Client: The target is bacterial DNA polymerase III subunit epsilon: MNSEILKEIITTPMPYGKYKGTMIADLPSYYLEWFSTQGFPKGKLGMLLATTFEIKTNGLQEIIDKLKEYVSQES

The starting nanobody, numbered sequentially along its chain, is: QVQLVESGGGSVQAGGSLRLSCAASGSISSISWFGWFRQAPGKEREGVAALFREFLLPYYANSVKGRFTVSLDNAKNTVYLQMNSLKPEDTALYYCAAKSNFLGRFSSASSYEYWGQGTQVTVSA

Folding the sequences together gives this model.
Amino acid sequence: MNSEILKEIITTPMPYGKYKGTMIADLPSYYLEWFSTQGFPKGKLGMLLATTFEIKTNGLQEIIDKLKEYVSQES
Amino acid sequence: QVQLVESGGGSVQAGGSLRLSCAASGSISSISWFGWFRQAPGKEREGVAALFREFLLPYYANSVKGRFTVSLDNAKNTVYLQMNSLKPEDTALYYCAAKSNFLGRFSSASSYEYWGQGTQVTVSA
């Protein structure tokens, strides 16, 4: 896996629901868990949600934080 | 395809140091995680250290934190495990592993796609 999907979770807003407009990387864990029990959507959105869920449930928030820092320095 | 070859194992007295090497070849640009695992006789294989390749972020098991250091030499495509202050309980067969998928628990052996043959580390009292 390359870093492009990781950059997408910090730059892609949730397109619907209670957290519409919130960046996928910033969605609360309980909301991502709800998707995990219902099944993630098919396609790109589902991949982004599942990736974010795995990151948060494996204690890898540091990767998100570093990526946000890295992207802001490249702009 | 990725090939991993470990070296640097051996016997050392408690308190000593060893550096394990894992030479990686093949389609290594696709690798997201490198991991070091170990397995003592009669025990389950356990994660020791992992390295997230893109940002060179290391992660360690609590039992080795502060004593072991994982690193990558990009020029040689070689992952290292520097083991200091070795204890008899560190005695095990040590494996290098790699996976391309970012998803899955980085400390779980079942998430890793590629494995080396193992190198023996023996620490005597």

Consultant: All structures and binding effects discussed here are computed predictions, not experimental measurements.

Client: What happens with L57K in the binder's CDR2 and F102I in CDR3?

Consultant: Predicted binding is reduced. One mutation puts a charge in place of a hydrophobic side chain, and the other trades an aromatic ring for a smaller, branched group. Neither design has a reliable placement on the target, so contacts cannot explain the difference. The starting design stays as the parent, the one each new variant is built on.

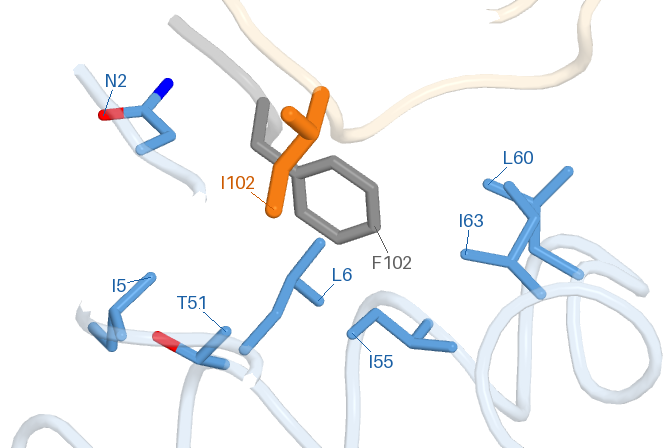
Binder mutation F102I near target Ile5, Leu6 and Ile55, with the old side chain gray, the new one orange and target residues blue. Each close-up shows one of several predicted models, with close polar atoms joined by dashes; a bond that most other predictions lack is treated as absent in the text.

Client: How about F55Y and Y59R in CDR2, with F102L and L103V in CDR3?

Consultant: This set is predicted to destabilize the complex. It adds a hydroxyl and a positive charge to CDR2 and shrinks two hydrophobic side chains in CDR3. There may be less nonpolar surface to bury, but the binding geometry is too uncertain to say.

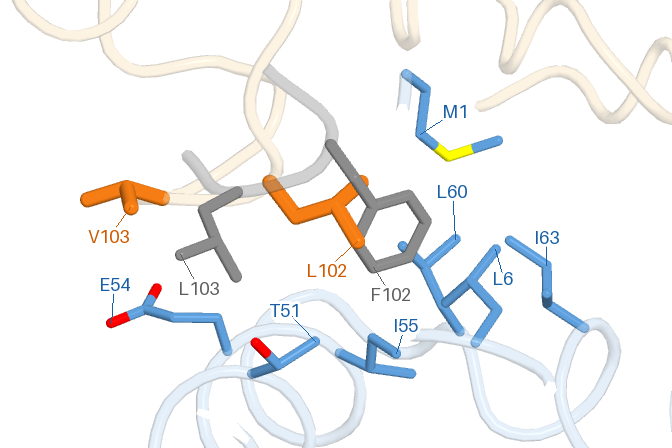
Binder mutations F102L and L103V near target Leu6, Glu54, Ile55 and Leu60.

Client: And W33M in CDR1 together with F52L in CDR2?

Consultant: Predicted binding is reduced here too. Both positions stay hydrophobic but give up broad, rigid rings for aliphatic chains. Without a dependable model of the complex, I cannot tie the loss to either one.

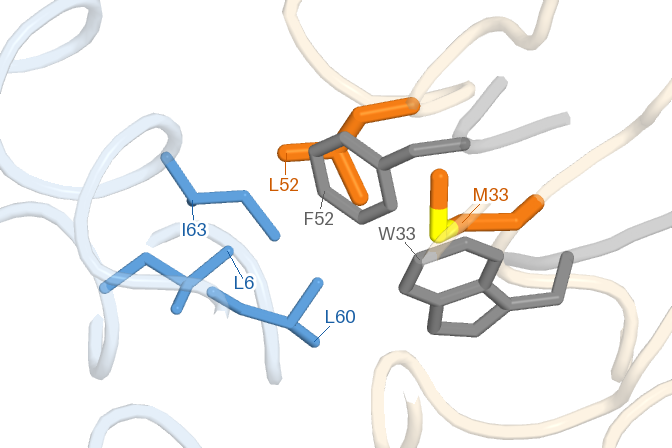
Binder mutations F52L and W33M near target Leu6, Leu60 and Ile63.

Client: What if F52L is paired with its CDR2 neighbor E54S?

Consultant: The pair is predicted to destabilize the complex. The binder loses the same ring, along with a negative charge, and its placement remains unresolved. Both F52L variants fall behind, which hints that Phe52 is useful, though neither isolates it.

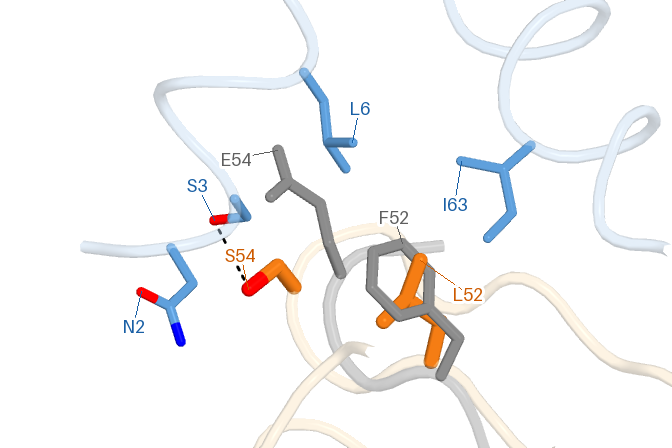
Binder mutations F52L and E54S near target Asn2, Ser3, Leu6 and Ile63.

Client: What do L57F in CDR2 and G104S in CDR3 do?

Consultant: They are predicted to stabilize the complex, and this variant becomes the parent. The nanobody now takes a well-defined position. Its Phe57 lies against Lys66, Leu67 and Tyr70 on a target helix, while its Ser104 only grazes target Asn58 and Leu60.

A phenyl ring plausibly covers that patch of lysine methylenes, leucine and tyrosine better than leucine can. Replacing glycine could also stiffen CDR3, so the credit cannot go to one mutation.

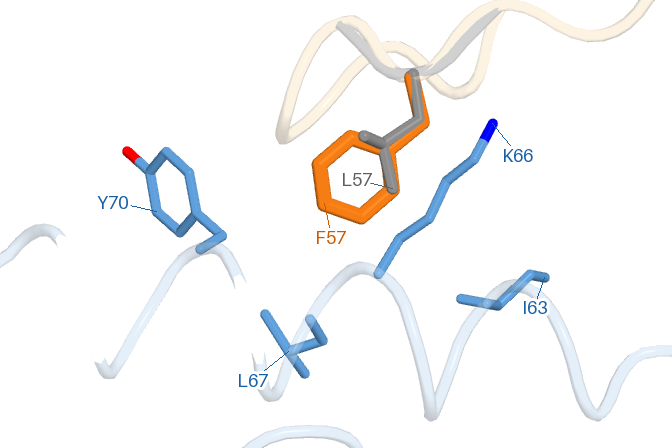
Binder mutation L57F, with the designs superimposed, near target Ile63, Lys66, Leu67 and Tyr70.

Client: What about E54P and F57L in CDR2, plus F106W and S108D in CDR3?

Consultant: Predicted binding is greatly reduced, and the defined placement disappears. In the parent, binder Glu54 hydrogen-bonds to target Ser3, binder Phe106 rests on target Leu60, and binder Ser108 has no lasting contact. Taking the Phe57 ring off its helical patch is a reasonable suspect, but four simultaneous mutations leave the cause open.

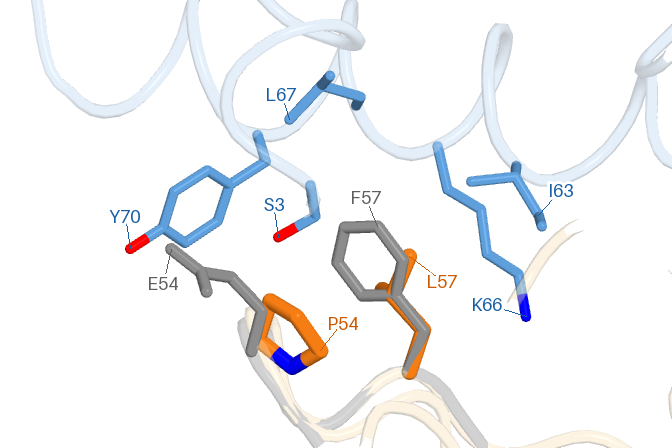
Binder mutations F57L and E54P, with the designs superimposed, near target Ser3, Lys66, Leu67 and Tyr70.

Client: Suppose two CDR3 phenylalanines grow, with F102W and F106W.

Consultant: That is predicted to destabilize the complex strongly. The parent's Phe102 nestles among target Met1, Asn2, Ile5 and Leu6, and its Phe106 meets target Leu60. Tryptophan keeps the aromatic character while adding bulk and a ring NH. The two may be hard to accommodate in this particular parent, but the variant yields no trustworthy contacts to confirm that.

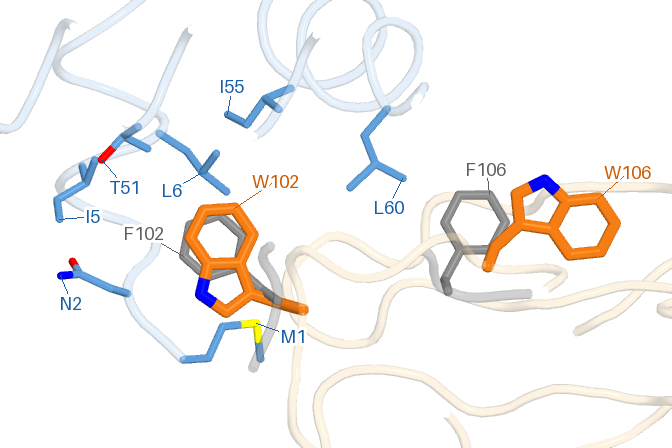
Binder mutations F102W and F106W near target Met1, Ile5, Leu6 and Leu60.

Client: How does the combination of F57L, Y59V, L103G and S104H fare?

Consultant: Predicted binding is sharply reduced, with no clear bound arrangement. Besides the Phe57 contacts, the parent has Tyr59 against target Glu62 and Lys66. Its Leu103 touches target Ile55 and makes a backbone hydrogen bond to target Asn58. Trimming all three side chains probably strips packing from both loops. Histidine adds bulk at the lightly engaged position 104, with an effect I cannot separate.

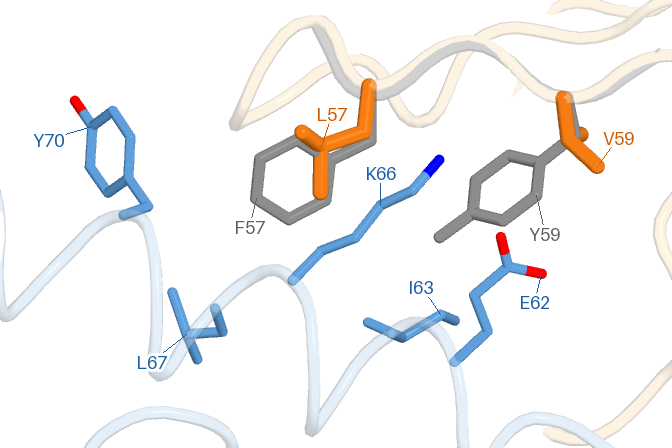
Binder mutations F57L and Y59V, with the designs superimposed, near target Glu62, Lys66, Leu67 and Tyr70.

Client: And Y59S in CDR2 with R105K in CDR3?

Consultant: These are predicted to destabilize the complex. The parent's Arg105 donates a hydrogen bond to the backbone of target Gly59, and lysine retains both the charge and the ability to donate. Serine, however, cannot span target Glu62 and Lys66 as binder Tyr59 does. I suspect the missing ring, although the variant's own contacts are uncertain.

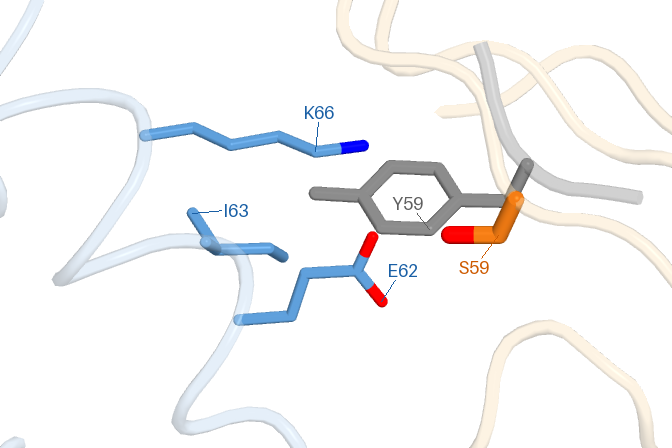
Binder mutation Y59S near target Glu62, Ile63 and Lys66.

Client: What comes of two methionines in CDR2, E54M and F55M?

Consultant: Predicted binding is reduced, and the placement becomes unreliable. Binder Phe55 normally sits against target Lys7, Leu67 and Tyr70, bridging two helical segments. A flexible methionine may fill that space less well than a flat ring. The binder also loses the Glu54 side chain that meets target Ser3, so the effects are entangled.

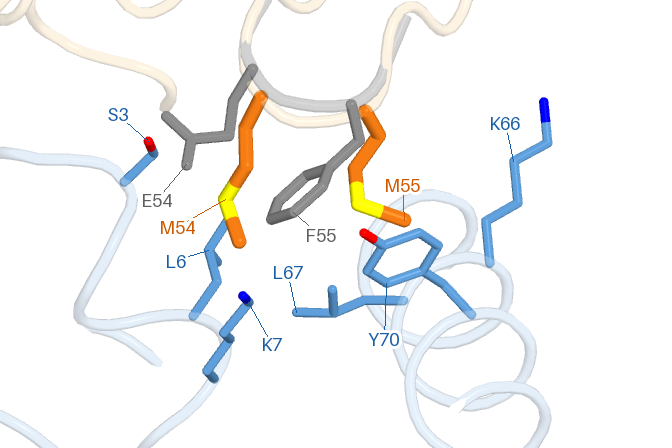
Binder mutations F55M and E54M near target Ser3, Lys7, Leu67 and Tyr70.

Client: What about F57L alongside E113D in CDR3?

Consultant: The pair is predicted to destabilize the complex, leaving no well-defined binding mode. Binder Glu113 has no persistent target contact, and aspartate preserves its charge. That points toward the Phe57 ring and its fit against target Lys66, Leu67 and Tyr70, though an indirect effect of E113D remains possible.

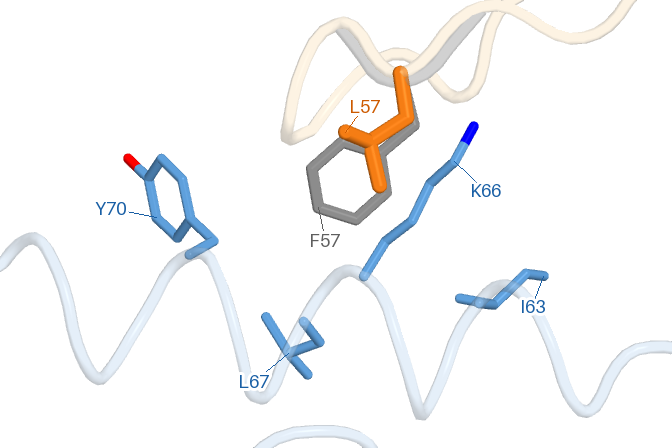
Binder mutation F57L, with the designs superimposed, near target Ile63, Lys66, Leu67 and Tyr70.

Client: F55H and Y59W exchange one ring for another at two CDR2 positions. What follows?

Consultant: A large reduction in predicted binding follows, with no dependable placement. Histidine is smaller and more polar than phenylalanine, which may suit target Leu67 and Tyr70 poorly. Tryptophan may not fit where tyrosine lies along target Glu62 and Lys66. Simply being aromatic seems insufficient at one or both sites.

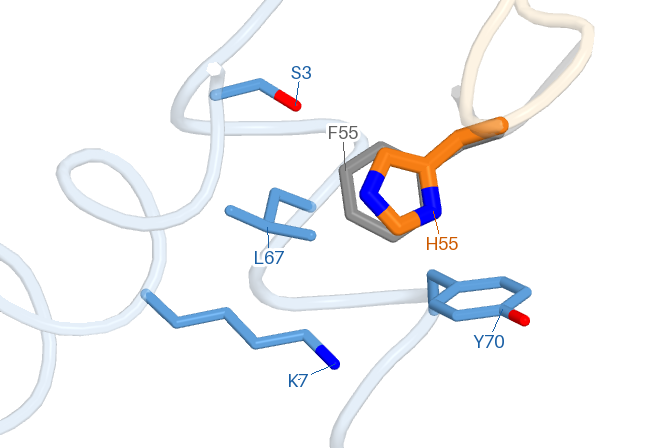
Binder mutation F55H, with the designs superimposed, near target Ser3, Lys7, Leu67 and Tyr70.

Client: How about F102Q and R105S in CDR3?

Consultant: They are predicted to destabilize the complex severely. Glutamine puts a polar amide where the parent's ring meets the nonpolar target residues Met1, Ile5 and Leu6. Serine is probably too short to reach the backbone of target Gly59 as arginine does. Both explanations rest on the parent, since the variant cannot be placed with confidence.

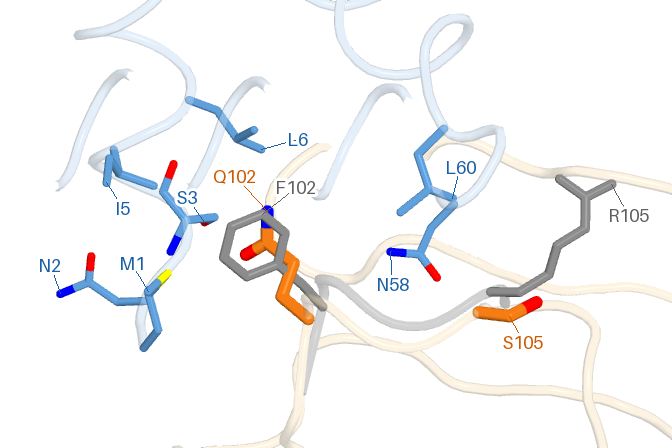
Binder mutations F102Q and R105S, with the designs superimposed, near target Met1, Ile5, Leu6 and Asn58.

Client: What happens with E54P and L56S in CDR2, plus F102W and R105K in CDR3?

Consultant: Predicted binding is greatly improved, and all four mutations pass into the new parent. Binder Pro54 gives up glutamate's hydrogen bond to target Ser3 and leans on target Met1. Binder Trp102 keeps target Met1 and Leu6, leaves Asn2 and Ile5, and reaches Ile55, so the larger ring links two hydrophobic parts of the target. Binder Lys105 preserves the hydrogen bond to the target's Gly59 backbone and adds a salt bridge with its Glu62. Binder position 56 has no steady contact before or after.

The surroundings shift too. Binder Phe52 gains target Met1, binder Phe55 gains target Leu6, and binder Tyr59 hydrogen-bonds to the backbone of target Glu62. The backbone hydrogen bonds from binder Pro58 and Leu103 to target Lys66 and Asn58, respectively, are lost. Better nonpolar packing may outweigh those losses. E54P, F102W and R105K each appear in an earlier losing variant, so their value cannot be judged apart from their companions.

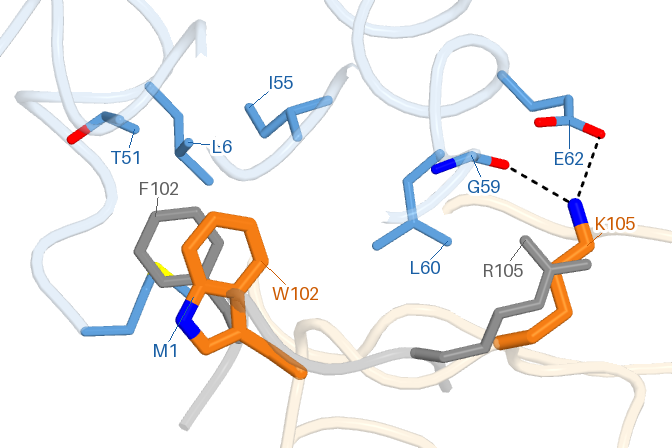
Binder mutations F102W and R105K near target Met1, Leu6, Ile55, Gly59 and Glu62.

Client: What do two acidic residues in CDR2, F55D and Y59E, do?

Consultant: They are predicted to destabilize the complex greatly, and the binding mode is no longer clear. The parent's Phe55 contacts target Ser3, Leu6, Lys7, Leu67 and Tyr70, while its Tyr59 engages target Glu62 and Lys66. Those lysines might seem to invite acids. However, aspartate would likely be buried beside leucines, and glutamate could be repelled by target Glu62.

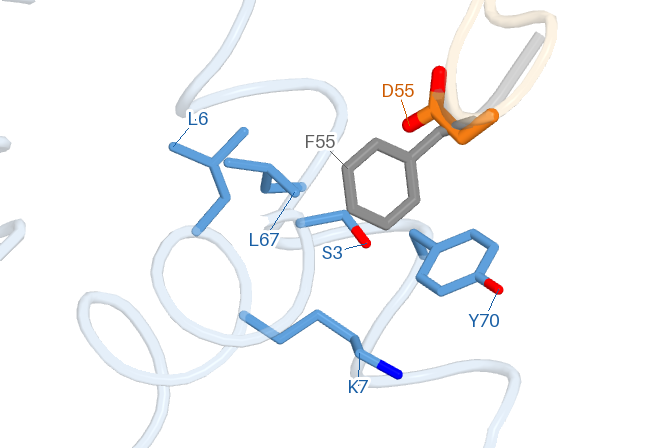
Binder mutation F55D, with the designs superimposed, near target Leu6, Lys7, Leu67 and Tyr70.

Client: And the adjacent CDR3 mutations F106W and S107T?

Consultant: Predicted binding is improved, making this the parent. Binder Phe106 lies against target Leu60 and Glu62, whereas Trp106 only brushes Glu62. Neither serine nor threonine at 107 holds a target contact. Binder Lys105 now rests against target Gly59 but loses its salt bridge. These contacts do not explain the gain. Notably, this parent carries both Trp102 and Trp106, a pair that fares very poorly in the earlier background.

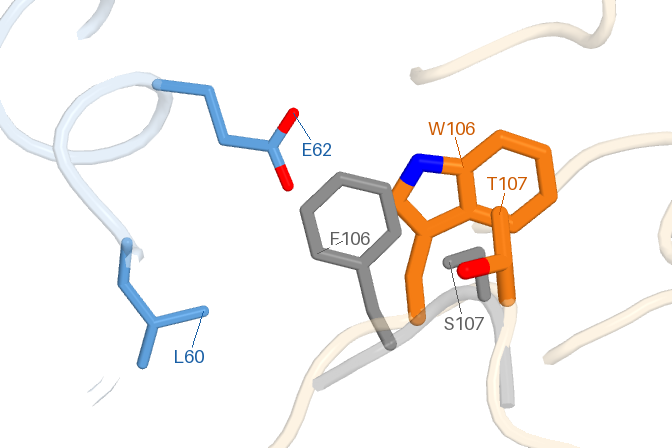
Binder mutations F106W and S107T near target Leu60 and Glu62.

Client: What about R53T in CDR2 with S108R in CDR3?

Consultant: Predicted binding is essentially unchanged, and the parent is kept. Neither position engages the target consistently, before or after. Removing one arginine and adding another also preserves net charge, which fits a neutral result.

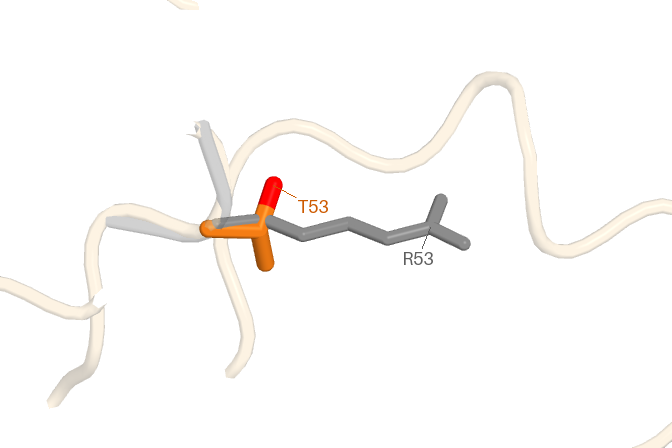
Binder mutation R53T, with no target residue close enough to be drawn.

Client: Which design is best overall?

Consultant: It is the one carrying E54P, L56S, L57F, F102W, G104S, R105K, F106W and S107T. Its predicted binding is greatly improved over the start, and its interface is modelled with confidence.

Its sequence is: QVQLVESGGGSVQAGGSLRLSCAASGSISSISWFGWFRQAPGKEREGVAALFRPFSFPYYANSVKGRFTVSLDNAKNTVYLQMNSLKPEDTALYYCAAKSNWLSKWTSASSYEYWGQGTQVTVSA

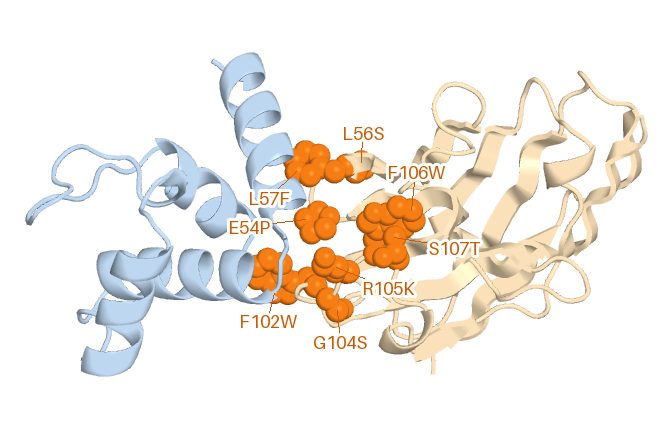
The whole final complex, with the target pale blue, the binder pale orange and side chains that differ from the start as orange spheres.

Client: So what does this target want from a binder?

Consultant: The predictions favor broad aromatic and hydrophobic coverage of its helices and N-terminus. In CDR2, that means Phe55 bridging target Leu6 and Lys7 to Leu67 and Tyr70, and Phe57 over target Lys66, Leu67 and Tyr70. Binder Tyr59 supplies both packing and a hydrogen bond to the target's Glu62 backbone. Binder Trp33 and Phe52 cover target Ile63, with Phe52 and Pro54 also meeting target Met1.

In CDR3, they favor a large aromatic at 102 for target Met1, Leu6 and Ile55, leucine at 103 for target Glu54, Ile55 and Leu60, and a long basic side chain at 105 beside target Gly59. Binder positions 53, 56, 107 and 108 make no steady contact and appear more permissive.

The predictions argue against shrinking the interface rings or replacing them with polar or charged groups, especially at binder positions 55, 57, 59 and 102. Because every variant combines mutations, these preferences are inferences, and bulky additions such as Trp102 and Trp106 are favored only in a suitable sequence background.